# Mutating a minibinder against an MmcQ/YjbR family protein

The target is an MmcQ/YjbR family DNA-binding protein from *Faecalibaculum rodentium*.

Target sequence: MWKKFSNYAVFRHPENGKWFALLMEPTWEELHLPGEGKTEILEVKYPANLKQELGGIPGILPAYHMNRNNWISVLADGSVPEEIIRRVLETSWQLTEK

Starting binder: HLTYVERIKVMAAEYIFGYSIRMLKRARNNADELEKIKADAEKAMKKLGGSREVRALFQKFLDAYNRLIAQN

Predicted structure:
């Protein structure tokens, strides 16, 4: 169980209750990145065998407070193109729908 | 005008309520299934919170549900 954070959201599949995405507001320091204050991240399920497809995309990060083998973090501050956001959400949704 | 985070919430809601509409079509006239699908979607809407776009997606689901109930 991870610590309670203000301004977070969890997105669940409506039938099985499984989490497919969550939004969090960590500091840049908590992410071990340069910057001041808080940012926003989207965390999604992403299988280890597909992570190479995301290689080199700025703003794709190791998971924060979630299992790093099965989850990734994506900056939700506007720096990652919406197309990438939709791709990672789709992948996580389909994994959860099973 | 939506923030980037709010656009992400709308995208998540599209998956959630799109699924709910598909399940209505599969349930057809099974009243117990229709009520469960509606209850699940209502719980999801409550957790998502109330941007206009998320509410519009939920209203689209409710319209589909209400049409099925009216047809019996």
């Amino acid at each position: 169980m991870w610590k309670k954070f203000s301004n977070y959201a969890v997105f669940r599949h409506p039938e099985n209750g499984k989490w497919f995405a969550l939004l969090m507001e960590p500091t840049w320091e908590e992410l071990h990145l340069p910057g001041e204050g808080k940012t926003e991240i989207l965390e999604v399920k992403y299988p280890a065998n597909l992570k190479q497809e995301l290689g080199g995309i700025p703003g794709i990060l190791p998971a924060y407070h979630m299992n790093r083998n099965n989850w990734i973090s994506v900056l939700a501050d506007g720096s990652v193109p919406e197309e990438i956001i939709r791709r990672v959400l789709e992948t996580s949704w389909q994994l959860t729908e099973k | 005008h939506l923030t980037y985070v709010e656009r992400i919430k709308v995208m998540a809601a599209e998956y959630i309520f799109g699924y709910s509409i598909r399940m209505l079509k599969r349930a057809r006239n099974n009243a117990d299934e229709l009520e469960k699908i509606k209850a699940d979607a209502e719980k999801a809407m409550k957790k998502l919170g109330g941007s206009r776009e998320v509410r519009a997606l939920f209203q689209k689901f409710l319209d589909a549900y209400n049409r099925l109930i009216a047809q019996n």

All structures and binding effects described here are computed predictions, not measurements.

## Tyr15Leu/Arg28Lys

In the starting binder, our first parent, Tyr15 lies against target Glu90 and Trp93 and hydrogen-bonds to Glu90. Binder Arg28, in a loop, makes no lasting contact.

For binding to the target, the pair is predicted to be beneficial, and it becomes the parent. Leu15 gives up the hydrogen bond but adds target Leu89, while Lys28 stays off the interface. Better hydrophobic packing at position 15 is the likely reason, though neither mutation is tested alone.

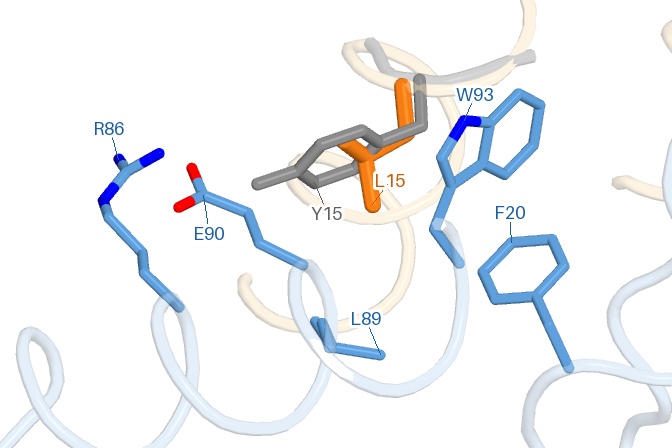
Tyr15Leu near target Leu89, Glu90 and Trp93, with the old side chain gray, the new one orange and target residues blue. Only one of the repeated predictions is pictured each time, with dashes for its possible hydrogen bonds; only those that persist from model to model count as bonds in the text.

## Leu15Met

Binder Leu15 rests on target Leu89, Glu90 and Trp93. Should the binder carry methionine here, its predicted affinity will hold steady. Met15 touches the same residues, so either aliphatic side chain seems to serve. The parent keeps leucine.

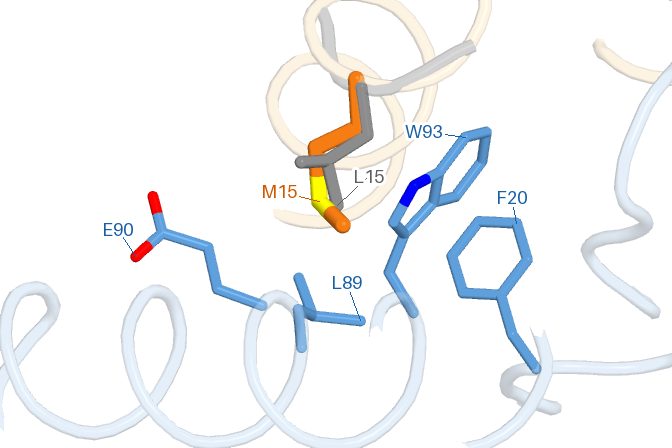
Leu15Met beside target Leu89, Glu90 and Trp93.

## Ala12Tyr/Tyr19Phe

Binder Ala12 faces target Phe11 and Phe20. Binder Tyr19 touches target Pro14, Glu15 and Trp93, with a hydrogen bond to Glu15.

Modeling suggests that this mutant loses a great deal of affinity, and it is discarded. Tyr12 keeps both phenylalanine contacts and hydrogen-bonds to the backbone of target Arg12, while Phe19 adds target His13 but loses its hydrogen bond. Binder Ile8, Lys9 and Leu15 each shed contact, so the rigid ring at position 12 may displace the first helix, although the two effects cannot be separated.

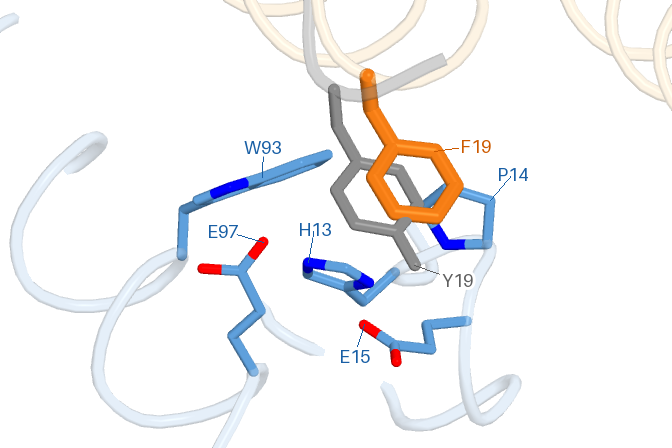
Tyr19Phe near target His13, Pro14, Glu15 and Trp93.

## Ile16Leu/Lys47Glu

Binder Ile16 sits against target Pro14, Phe20 and Trp93. Lys47, on the binder's second helix, is near the similarly charged target Arg12.

The computed effect on binding is harmful, and the parent stands. Glu47 removes the like-charge pairing but only grazes Arg12, and Leu16 no longer reaches Phe20. Isoleucine's branching may fit this hydrophobic patch better.

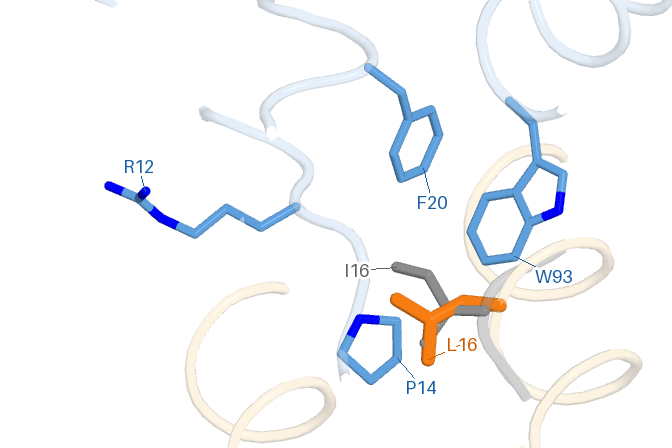
Ile16Leu among target Pro14, Phe20 and Trp93.

## Tyr19Leu

Binder Tyr19 lies across target Pro14 and Trp93 and hydrogen-bonds to target Glu15. With leucine in its place, affinity is expected to rise, and this mutant becomes the parent.

Leu19 retains Pro14 and Trp93. Binder Met23 now meets target Pro14 and Glu15, and binder Arg26 forms a salt bridge with that glutamate, while binder Ile8 and Ala12 lose some packing. The smaller side chain probably lets this end of the helix settle against the target's loop.

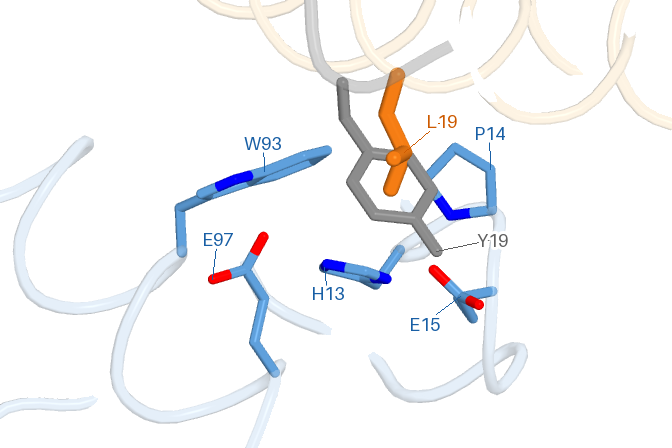
Tyr19Leu beside target Pro14, Glu15 and Trp93.

## Val5Ser/Glu14Asp

Binder Val5 leans on target Glu40, and binder Glu14 forms a salt bridge with target Arg86. In the model, the double mutant loses affinity, so it is not kept.

Ser5 hydrogen-bonds to Glu40, but Asp14 has no stable partner. Aspartate is a methylene shorter than glutamate and plausibly falls short of Arg86, though the serine may share the blame.

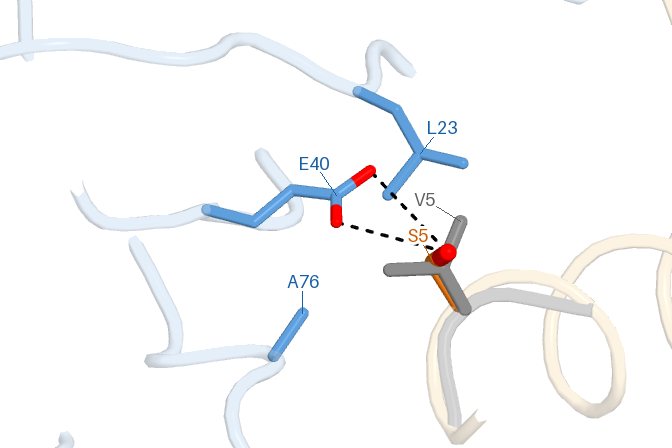
Val5Ser near target Leu23, Glu40 and Ala76.

## Tyr4Lys/Leu19Arg

Binder Tyr4 contacts target Ala76, Gly78, Glu82 and Ile85 and hydrogen-bonds to the backbone of Val80 and Glu82. Binder Leu19 covers target Pro14 and Trp93.

For predicted binding, these mutations together are inconsequential, and the parent is unchanged. Lys4 touches only Gly78. Arg19 preserves leucine's packing and adds salt bridges to target Glu15 and Glu97. A gain may offset a loss, or neither change may matter much.

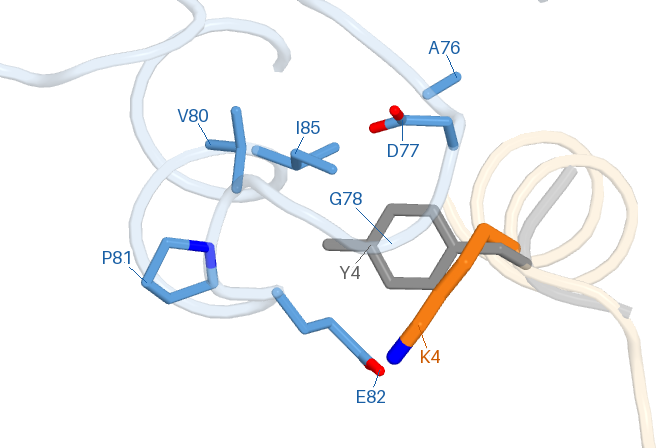
Tyr4Lys near target Ala76, Gly78, Val80, Glu82 and Ile85.

## Met11Gly

Binder Met11 lies along a target helix, touching Glu82, Ile85, Arg86 and Leu89. Should the binder carry glycine here, its predicted affinity will fall sharply, so methionine stays.

The mutant yields no reliable bound structure from which to read contacts. Glycine removes the side chain and tends to destabilize helices, and both effects could contribute.

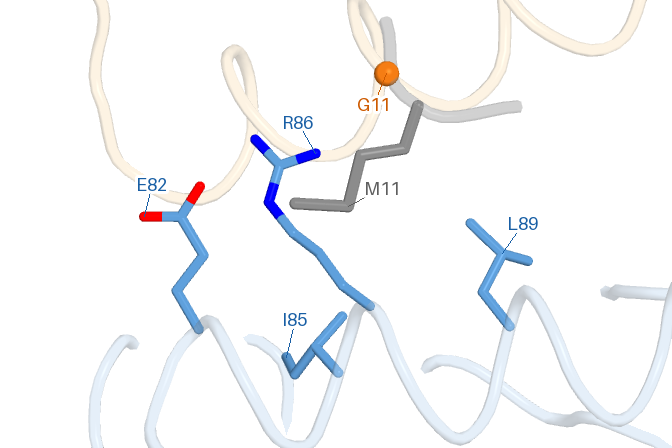
Met11Gly facing target Glu82, Ile85, Arg86 and Leu89.

## Asn66Arg

Asn66, on the binder's third helix, has no persistent contact with the target. Modeling suggests that the binder retains its affinity upon this mutation. Arg66 finds no partner either, which probably explains the indifference, and it is not adopted.

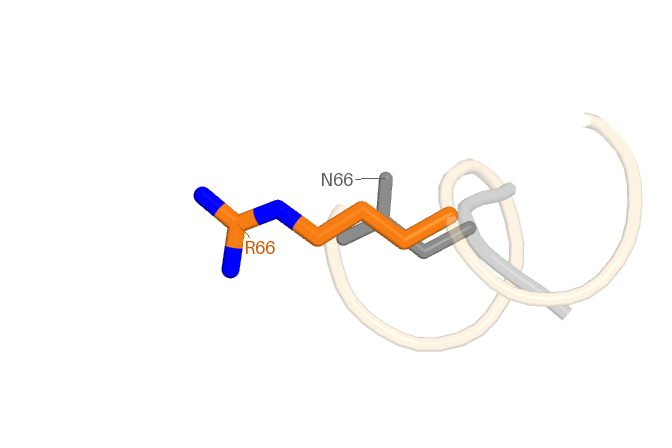
Asn66Arg, with no target residue close enough to draw.

## Lys47Arg

In the current parent, binder Lys47 rests against target Phe11. The swap to arginine is predicted to be immaterial for binding, and lysine remains. Arg47 offers the same charge and a similarly long side chain, and it also lies on Phe11.

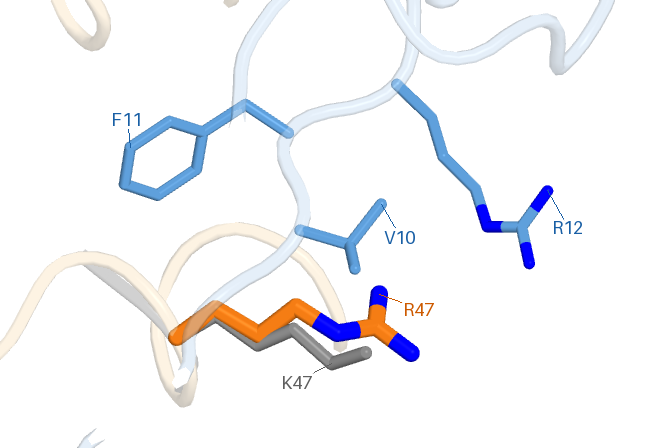
Lys47Arg near target Val10, Phe11 and Arg12.

## Leu15Glu

Binder Leu15 now contacts target Leu89 and Trp93. With glutamate here, expected affinity drops steeply, and the mutant is set aside.

The new glutamate touches and hydrogen-bonds to Trp93, but loses Leu89 and sits near target Glu90. Charge repulsion and the cost of stripping water from a carboxylate likely outweigh the hydrogen bond.

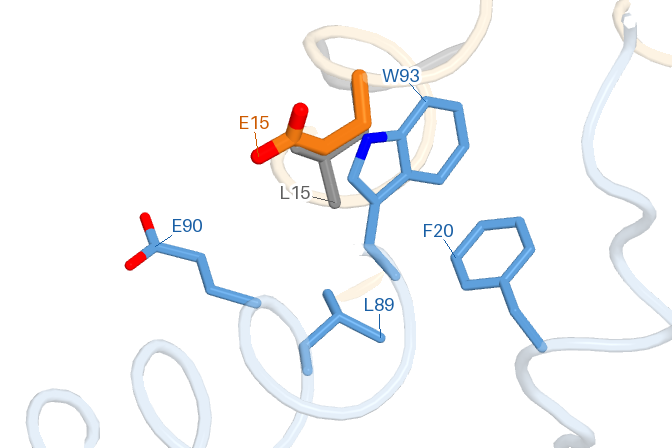
Leu15Glu beside target Leu89, Glu90 and Trp93.

## Ala12Met/Lys47Glu

Binder Ala12 only brushes target Phe11, Phe20 and Leu89, and binder Lys47 lies on Phe11. According to the model, this mutant gains affinity, and it becomes the parent.

Met12 packs against all three and target Leu23, while Glu47 touches target Ala9 and Phe11. Binder Leu15 loses target Leu89. Flexible methionine plausibly fills a hollow that alanine leaves empty and tyrosine fits poorly. Glu47 has now appeared in both a losing and a winning pair, so its own contribution is unknown.

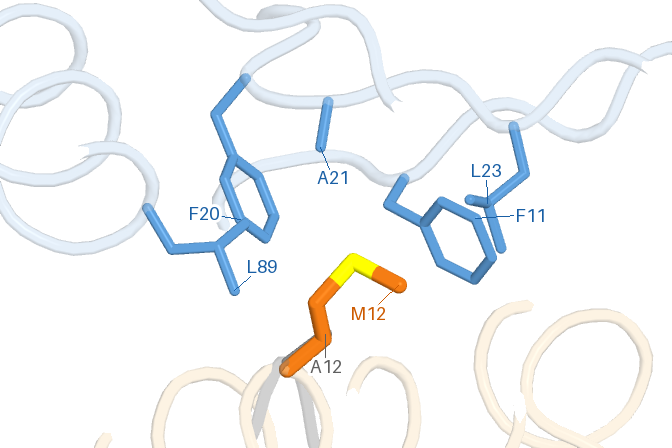
Ala12Met among target Phe11, Phe20, Leu23 and Leu89.

## Met23Gln

Binder Met23 touches Pro14 and Glu15 in the target's loop. For binding, glutamine here is predicted to be very harmful, and the parent stands.

Gln23 keeps Glu15 but loses Pro14. The two side chains are similar in length, so the likely problem is polarity: an amide is a poor partner for proline's nonpolar ring.

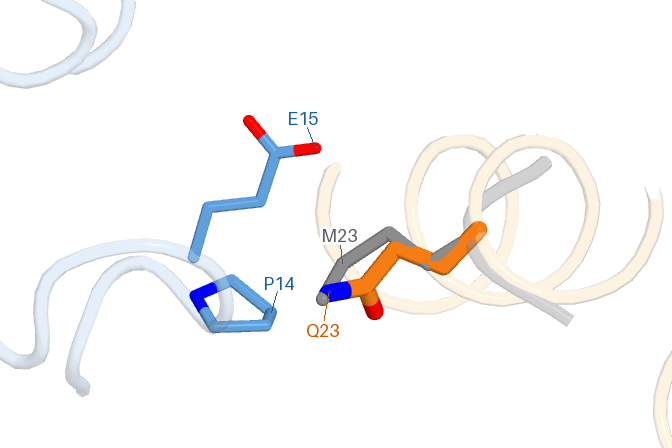
Met23Gln beside target Pro14 and Glu15.

## Lys9Ala/Leu48Trp

Binder Lys9 contacts target Leu23, and binder Leu48 contacts target Phe11. Should the binder carry both mutations, its computed affinity will fall a long way, so neither is kept.

Ala9 no longer holds any contact. Trp48 still meets Phe11, but binder Glu47 loses it. Lost packing, crowding by the indole ring, or both could be responsible.

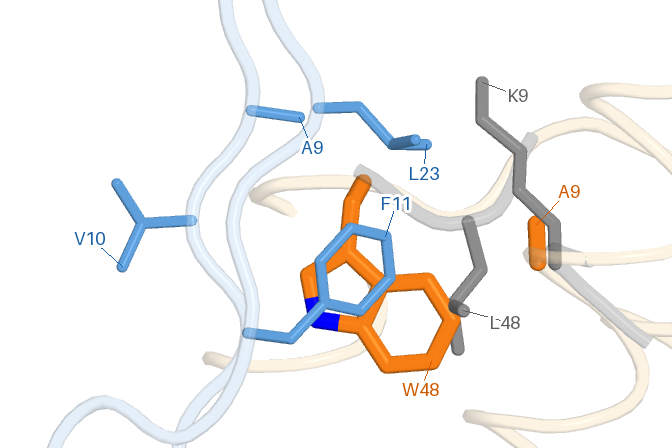
Leu48Trp and Lys9Ala near target Phe11 and Leu23.

## Tyr4Val

Binder Tyr4 still spans target Ala76, Gly78, Glu82 and Ile85, with hydrogen bonds to the target's backbone. Modeling suggests that the binder retains its affinity with valine here, and the parent keeps tyrosine.

Val4 touches only Ala76. Binder Ile8 loses that residue, while binder Leu15 regains target Leu89. The contacts do not explain why so much can be given up, but the result agrees with the tolerance of the Lys4 double mutant.

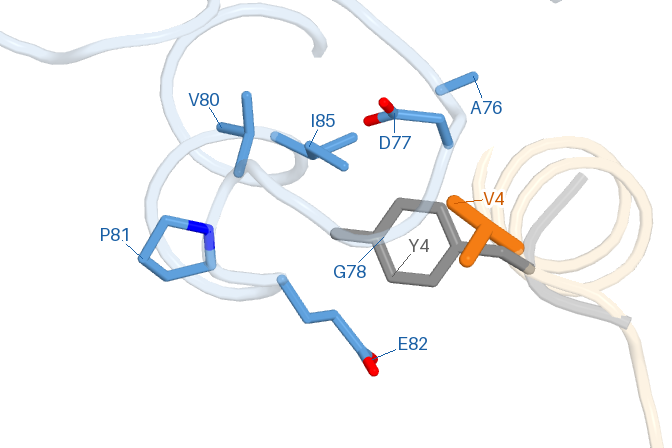
Tyr4Val near target Ala76, Gly78, Glu82 and Ile85.

## Ile16Arg

Binder Ile16 nestles among target Phe11, Pro14, Phe20 and Trp93. The predicted effect of arginine on binding is severely harmful, so isoleucine stays.

Arg16 keeps Pro14 and Trp93 but loses both phenylalanines, and its charge gains no salt bridge. Leu16 also lost Phe20, which suggests that this site needs a well-fitted hydrophobic side chain.

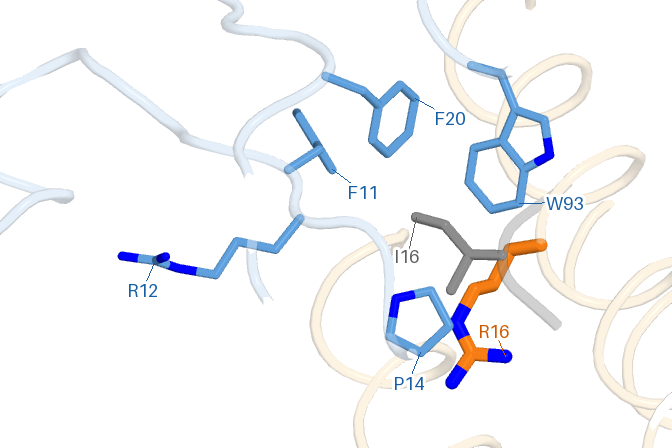
Ile16Arg among target Phe11, Pro14, Phe20 and Trp93.

## What the target wants from a binder

The best design carries Ala12Met/Tyr15Leu/Tyr19Leu/Arg28Lys/Lys47Glu. It is predicted to bind far better than the starting binder, with a confidently modelled interface.

Final binder: HLTYVERIKVMMAELIFGLSIRMLKRAKNNADELEKIKADAEKAMKELGGSREVRALFQKFLDAYNRLIAQN

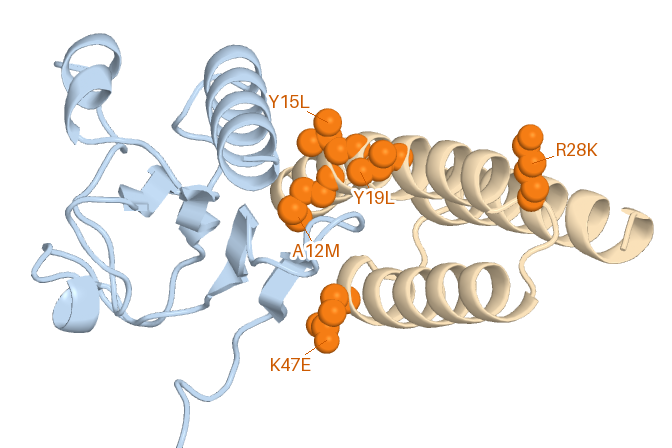
The final complex, with the target pale blue, the binder pale orange and side chains that differ from the start as orange spheres.

The predictions favor an aliphatic stripe along the binder's first helix. Binder Ile8 and Met11 cover target Ile85, and Met12 and Ile16 fit against target Phe11 and Phe20. Leucine or methionine at binder position 15 meets target Trp93, while binder Leu19 and Met23 cover target Pro14. From the second helix, binder Leu48 also reaches target Phe11.

Around this stripe, the favored design pairs binder Arg7, Glu14 and Arg26 with target Glu82, Arg86 and Glu15, respectively. Binder positions 4 and 66 tolerate the changes tried, position 47 takes lysine or arginine equally well, and Arg19 is tolerated alongside Lys4.

The predictions argue against glycine at binder position 11, glutamate at 15, arginine at 16 and glutamine at 23. Less certainly, because they come only in pairs, they disfavor large rings at 12 and 48, leucine at 16 and shortened side chains at 9 and 14. Across these mutants, close nonpolar fit appears to matter more than added hydrogen bonds.